Scientist: A phenylalanine on a loop, close to a tyrosine and a second phenylalanine, marks this site on the Mth938-like domain-containing protein.

The target sequence is: MIEHYSFGRIVIDGKEYTKDLIIYPDKIRANWWRKEGHKLHIEDIKEVLEYKPEILIVGTGYSGFMEVPKQVKEEIEKRNIKLIVEKTKEACKIYNQLYKKHKVVAALHLTC

The starting minibinder, 67 residues long, is: SVFEADERFHEEMKRIVEEYAERDEEPDFRRLVEYVAREIPVSEEFKRRQVEDHEYYYRELMQKKAN

The two are predicted to dock like this:
């Protein structure tokens, strides 16, 4: 459960993270690195695609500075993954609403 | 806290960058970051990221205006 999110900081199950991350049902991939800091590429989520979640939530940052290109959205959806793209504060709320009921992965940008 | 200062810095940068975009004027992002840092001290690493992030944001704002 995501207990807190603010600019550059997230608390999940009592543990604090200060870098971008991916939340899986059974683990957290801390220190999630992307090819471009402001743009999601399909290569950035290869592990997520292999995991085959029902739902992928993408948090685009505190102010939404990370872009999710249309082509990337289409590639995710072709694999029968429901994609939710929101600013990270809203993405956290949606994650907490869904993670107990569905196979959910959340890829979160924590700053801008 | 460090996080509160970083948040305030980001919001001030965003506000100023939006003003520049409204005027069709491009700021010197490195100078702007140092200007804001006089009032809201943050780490050198955070300043470098703020240059990159707000330069990107400015480009996005200007692209949207052109469309």
């Amino acid at each position: 459960m995501i207990e807190h999110y603010s600019f550059g900081r997230i608390v999940i199950d009592g543990k604090e993270y200060t870098k971008d991350l991916i939340i899986y049902p059974d683990k957290i991939r801390a220190n999630w690195w992307r090819k471009e800091g402001h743009k999601l590429h399909i290569e950035d989520i290869k592990e997520v695609l292999e995991y085959k979640p029902e739902i992928l939530i993408v948090g685009t940052g505190y102010s939404g500075f990370m872009e999710v290109p249309k082509q990337v959205k289409e590639e995710i959806e072709k694999r029968n993954i429901k994609l939710i793209v929101e600013k990270t504060k809203e993405a956290c709320k949606i994650y907490n609403q869904l993670y107990k009921k569905h196979k959910v992965v959340a890829a979160l940008h924590l700053t801008c | 806290s460090v996080f509160e200062a970083d948040e305030r810095f980001h919001e001030e940068m965003k506000r100023i960058v939006e003003e520049y975009a409204e005027r069709d004027e491009e700021p010197d992002f490195r100078r702007l970051v140092e200007y804001v840092a006089r009032e809201i001290p943050v780490s050198e690493e955070f300043k470098r990221r703020q240059v990159e992030d707000h330069e990107y944001y400015y480009r996005e704002l200007m692209q949207k205006k052109a469309n």

How do they meet?

Colleague: That loop residue, the target's Phe65, lies against binder helices 1 and 3. Both helices also reach target Phe7, while helix 1 meets target Tyr62 and helix 3 runs past target His38 and Glu67. All structures and binding effects here are computed, and none of these binders has been made or tested. Each variant is compared with the template, the best design so far.

Scientist: What does lysine 14 to histidine do in helix 1?

Colleague: It brings a large predicted loss. Lys14 rests against the target's Ser63 and Phe65, whereas the variant cannot be placed reliably. Perhaps a short, rigid ring cannot follow that loop as a flexible chain does.

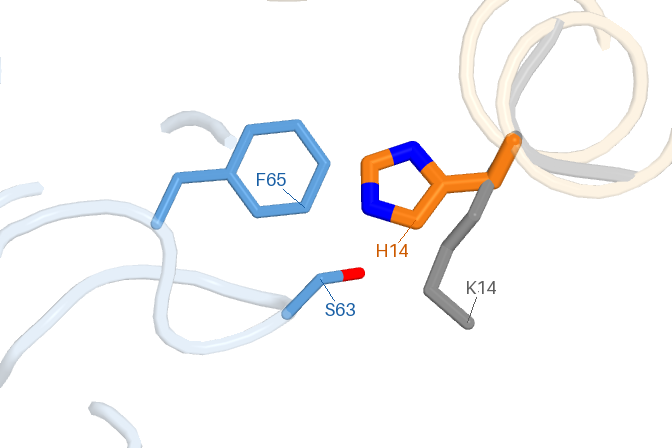
Lysine 14 to histidine, overlaid on the template's pose, with the old side chain gray, the new one orange, and target Ser63 and Phe65 blue. The close-ups each come from a single predicted structure, whose polar contacts are dashed; the text goes by what most predictions agree on, which may be fewer bonds.

Scientist: And phenylalanine 46 to leucine, in helix 3?

Colleague: Computed binding goes down. Phe46 sits against target Phe7, which leucine only grazes. Both are hydrophobic, so the ring's reach and broad face probably matter.

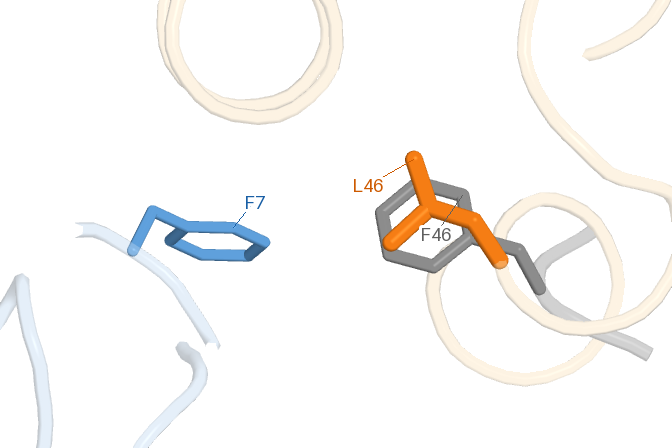
Phenylalanine 46 to leucine, beside target Phe7.

Scientist: What about tyrosine 56 to histidine and glutamate 60 to methionine in helix 3, with asparagine 67 to glutamine at the tail?

Colleague: The modelled interface improves, and this becomes the template. Tyr56 touches target His38 and hydrogen-bonds to target Glu67; His56 both touches and bonds to His38. Met60 only brushes target Gly64 and Phe65, but it removes a negative charge beside Glu67, plausibly easing repulsion. Binder residue 67 makes no lasting contact either way. Elsewhere, binder Glu11 settles against target Tyr62, and binder Asp53 loses its hydrogen bond to His38. No single change can take the credit.

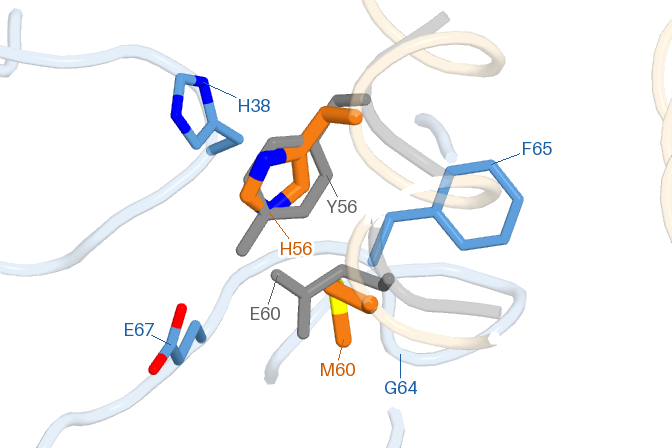
Tyrosine 56 to histidine and glutamate 60 to methionine, with target His38, Gly64, Phe65 and Glu67.

Scientist: Suppose phenylalanine 3 to tyrosine comes with lysine 14 to leucine and aspartate 53 to phenylalanine?

Colleague: That is predicted to destabilize the complex severely. In the template, Phe3 on helix 1 covers target Gly8, Arg9 and Thr18, Lys14 meets target Ser63 and Phe65, and Asp53 on helix 3 meets target Phe65 and Cys112. The variant has no dependable placement, so contacts cannot tell us which change is responsible.

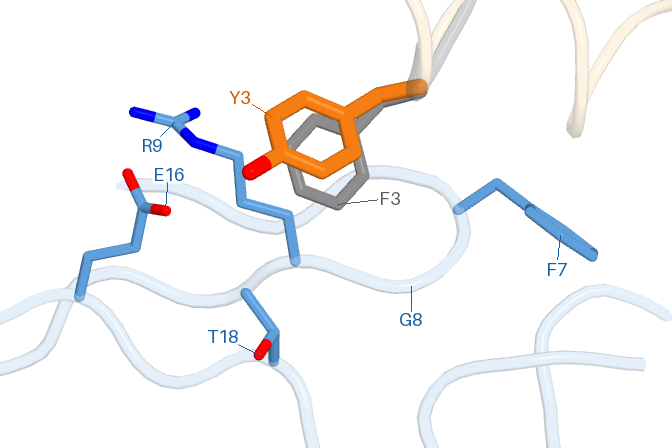
Phenylalanine 3 to tyrosine, overlaid on the template's pose, with target Phe7, Gly8, Arg9, Glu16 and Thr18.

Scientist: How do histidine 10 to tyrosine, glutamate 11 to tryptophan and aspartate 53 to tyrosine fare?

Colleague: Computed binding falls steeply, and the binder's position becomes uncertain. His10, on helix 1, normally nestles among target Phe7, Tyr62, Phe65 and Cys112 and hydrogen-bonds to target Ser63, while its neighbour Glu11 bonds to Tyr62. Three larger aromatic side chains may overcrowd this area.

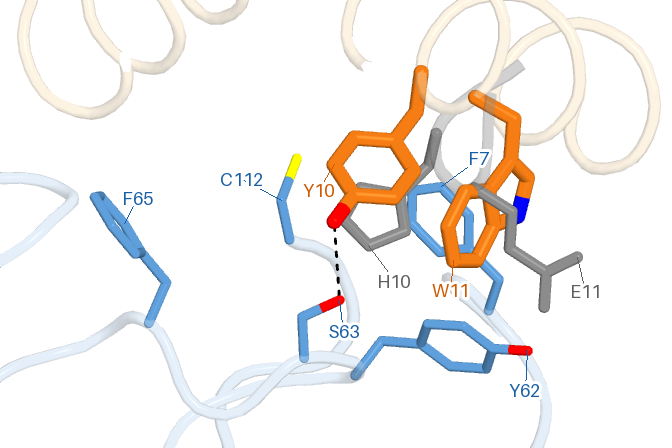
Histidine 10 to tyrosine and glutamate 11 to tryptophan, with target Phe7, Tyr62, Ser63, Phe65 and Cys112.

Scientist: And glutamate 7 to tyrosine, histidine 10 to tyrosine and aspartate 53 to tryptophan?

Colleague: Together they give a predicted loss. Tyr10 keeps histidine's contacts, and Trp53 adds target Gly37, His38, Met66 and His109 to aspartate's. On helix 1, however, Tyr7 still touches target Phe7 and Tyr62 but lacks glutamate's hydrogen bond to the latter. Binder Glu11 also lets go of Tyr62, and binder Asp6 of Phe7. Wider contact apparently does not repay those losses.

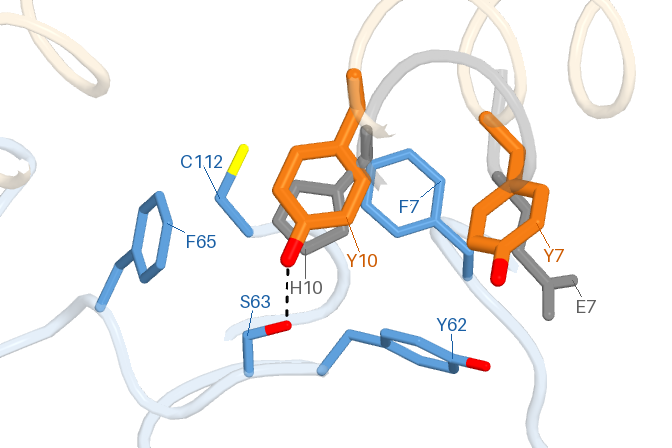
Histidine 10 to tyrosine and glutamate 7 to tyrosine, with target Phe7, Tyr62, Ser63, Phe65 and Cys112.

Scientist: What happens with aspartate 6 to valine, glutamate 7 to valine and aspartate 53 to glutamate?

Colleague: The modelled interface deteriorates badly, leaving no trustworthy arrangement. Asp6 and Glu7 ordinarily lie against target Phe7. Valine cannot reproduce Glu7's hydrogen bond to target Tyr62, and its branching suits helices poorly, though the longer acid at binder position 53 could also contribute.

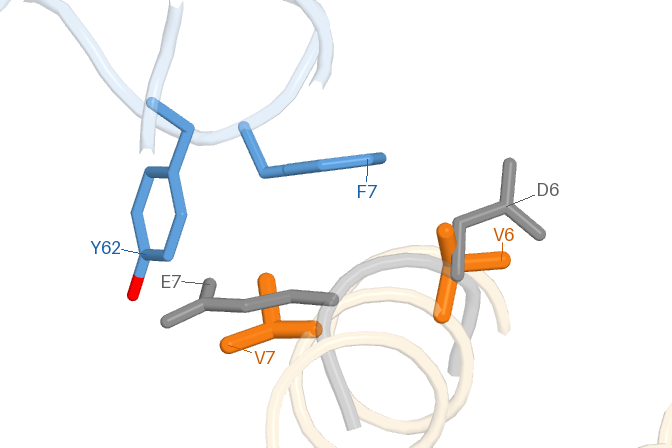
Glutamate 7 to valine and aspartate 6 to valine, overlaid on the template's pose, with target Phe7 and Tyr62.

Scientist: What of aspartate 6 to histidine, histidine 10 to methionine and glutamate 11 to leucine?

Colleague: They are predicted to destabilize the complex. His6 still meets target Phe7, but Met10 gives up target Phe65 and the bond to Ser63, and Leu11 only skims target Tyr62. The two missing hydrogen bonds may explain it: even an aromatic patch has polar groups to satisfy.

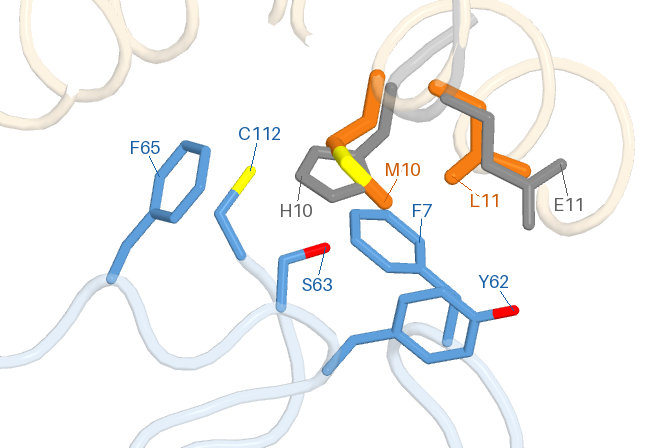
Histidine 10 to methionine and glutamate 11 to leucine, with target Phe7, Tyr62, Ser63, Phe65 and Cys112.

Scientist: How about histidine 56 to serine?

Colleague: Computed binding goes down. Serine stays in touch with target His38 but loses the hydrogen bond, probably because its hydroxyl has too little reach. The template keeps His56.

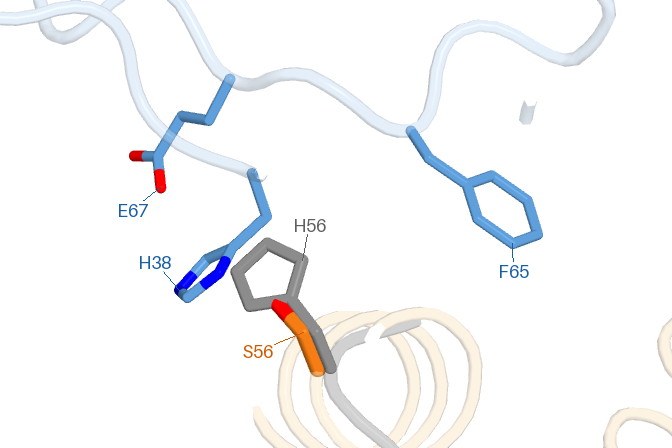
Histidine 56 to serine, with target His38, Phe65 and Glu67.

Scientist: And glutamine 63 to arginine, further along helix 3?

Colleague: That gives a predicted gain and joins the template. Glutamine has no regular partner on the target, whereas the long, positive arginine forms a salt bridge with target Glu67, the likely source of the benefit. Binder His56 and Met60 now also lean on Glu67, and Met60 rests against target Phe65, although binder Lys14 slips off that ring.

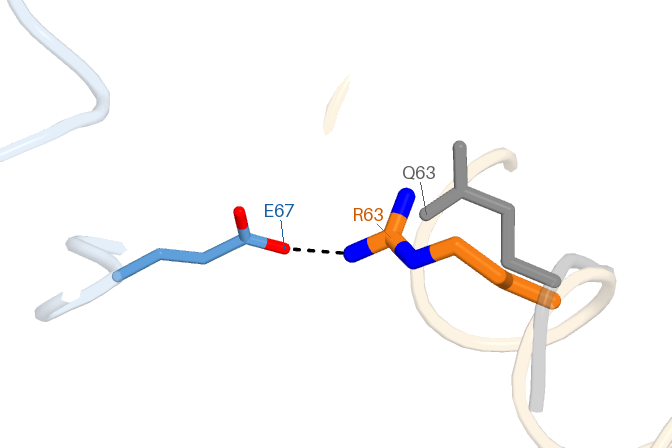
Glutamine 63 to arginine, with target Glu67.

Scientist: What does methionine 60 to serine do?

Colleague: The modelled interface deteriorates. Met60 spans target Phe65 and Glu67, and serine holds neither. Binder His56 also loses its Glu67 contact and the hydrogen bond it makes to Phe65's backbone in this template, though Lys14 regains Phe65. Methionine's length seems to support the surrounding packing.

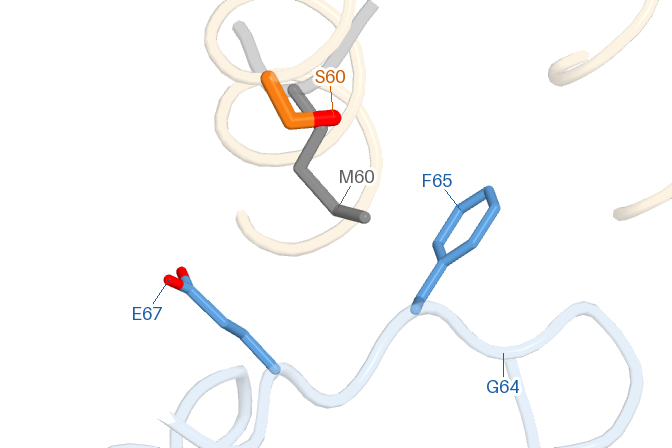
Methionine 60 to serine, with target Gly64, Phe65 and Glu67.

Scientist: What about histidine 10 to methionine by itself?

Colleague: The predicted loss is large. Methionine retains target Phe7, Tyr62 and Cys112, but drops Phe65 and the Ser63 hydrogen bond. Binder Met60 leaves Phe65 too, while Lys14 returns to it. This single change suggests that histidine's value lies in offering a flat ring and a polar nitrogen together.

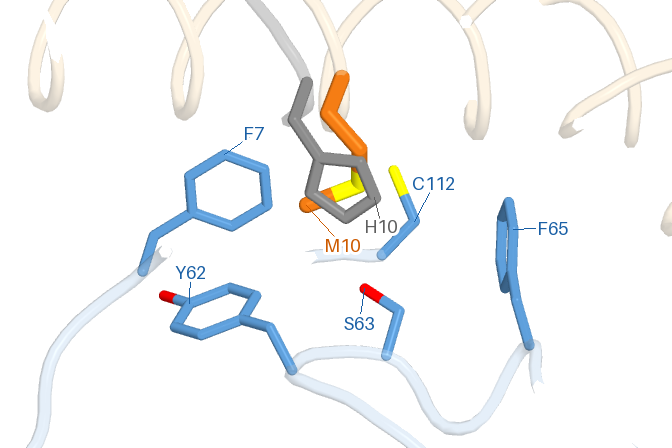
Histidine 10 to methionine, with target Phe7, Tyr62, Ser63, Phe65 and Cys112.

Scientist: And glutamate 52 to serine, in helix 3?

Colleague: Computed binding goes up, so the template takes Ser52. Glutamate has no persistent target contact; serine lightly brushes target His38, and binder Lys14 recovers target Phe65. Such small shifts explain the gain only partly at best.

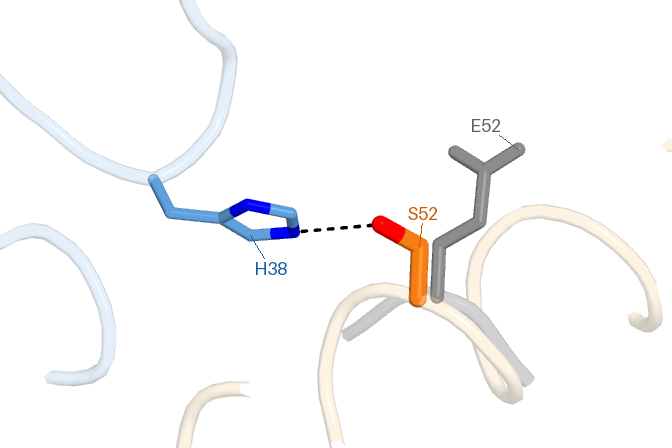
Glutamate 52 to serine, with target His38.

Scientist: What comes of tyrosine 35 to glutamate, in helix 2?

Colleague: It is predicted to stabilize the complex and is carried forward. Neither side chain consistently touches the target, so the contacts offer no explanation.

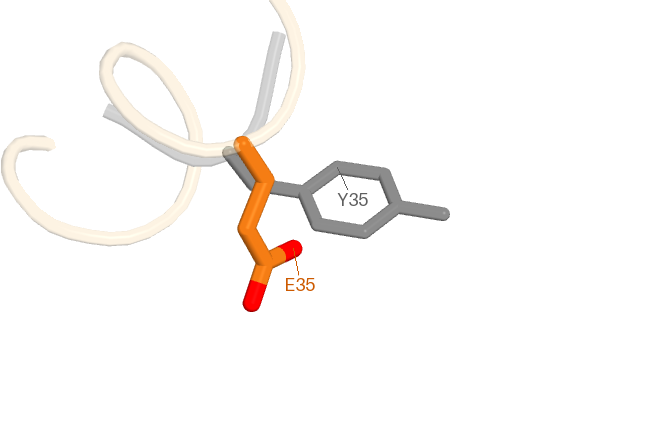
Tyrosine 35 to glutamate, with no target residue near enough to draw.

Scientist: How do glutamate 7 to proline, histidine 10 to glutamate and phenylalanine 46 to lysine behave together?

Colleague: Computed binding drops sharply, and no credible placement emerges. All three original residues touch target Phe7. Proline may distort helix 1, and two new charges may suit that aromatic surface poorly, but their effects cannot be separated.

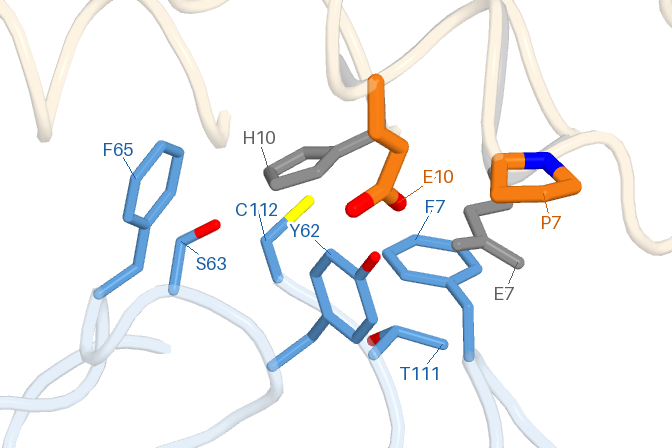
Histidine 10 to glutamate and glutamate 7 to proline, overlaid on the template's pose, with target Phe7, Tyr62, Ser63, Phe65, Thr111 and Cys112.

Scientist: And histidine 54 to lysine, in helix 3?

Colleague: The modelled interface deteriorates greatly. Lysine touches target Phe65 as histidine does, but neighbouring binder Asp53 loses that contact. A compact ring may fit better, though the contacts hardly account for so large an effect.

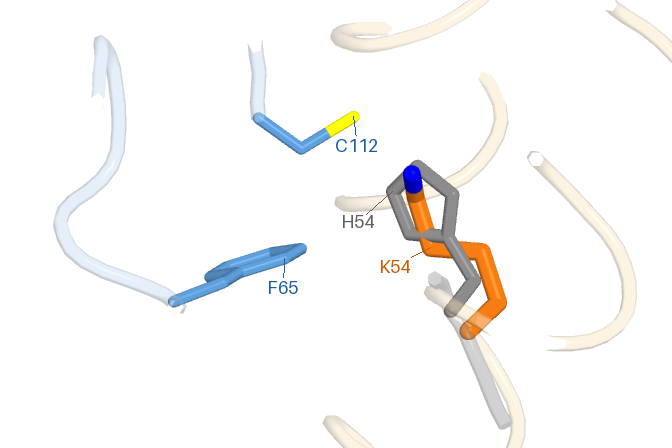
Histidine 54 to lysine, with target Phe65 and Cys112.

Scientist: What about histidine 56 to lysine?

Colleague: That is a predicted loss. Lysine keeps target His38 but forfeits target Glu67 and the hydrogen bond to Phe65's backbone, and binder Met60 comes away from Phe65. Despite the nearby acid, histidine's geometry seems more useful here than a positive charge.

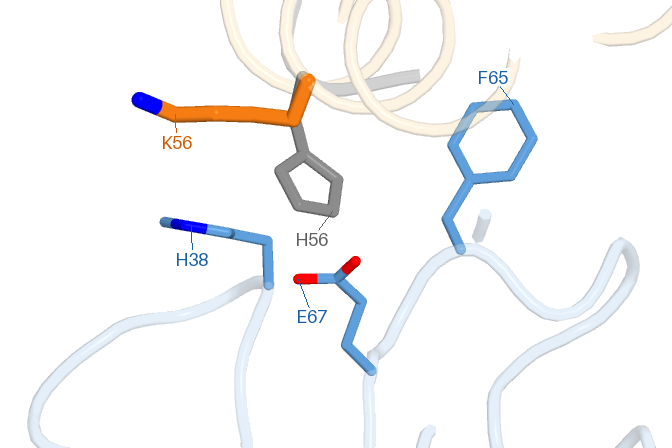
Histidine 56 to lysine, with target His38, Phe65 and Glu67.

Scientist: Which design comes out best overall?

Colleague: The template carrying Glu35, Ser52, His56, Met60, Arg63 and Gln67. It shows a large predicted gain over the start, and its interface is modelled with confidence.

Its sequence is: SVFEADERFHEEMKRIVEEYAERDEEPDFRRLVEEVAREIPVSEEFKRRQVSDHEHYYRMLMRKKAQ

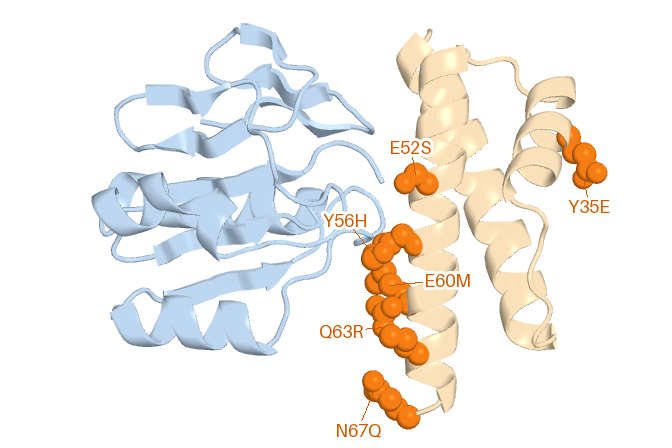
The whole final complex, with the target pale blue, the binder pale orange, and side chains that differ from the start as orange spheres.

Scientist: So what does this target want from a binder?

Colleague: The predictions favor close packing around its aromatic residues, with hydrogen bonds alongside. On helix 1, that means histidine at 10, bonded to target Ser63, and a long lysine at 14. Phe3, Asp6 and the Tyr62-bonding Glu7 and Glu11 also stay, although they change only in combinations, as does Asp53. On helix 3, they favor phenylalanine at 46 against target Phe7, and histidine at 54 against target Phe65, which the unvaried Tyr57 also touches. Near target Glu67, they prefer a hydrogen-bonding histidine at 56, a long, uncharged methionine at 60 and a salt-bridging arginine at 63. They argue against shortening binder residues 46, 56 or 60, replacing His54 or His56 with lysine, trading helix 1's hydrogen bonds for hydrophobic contact, and adding several bulky rings at once.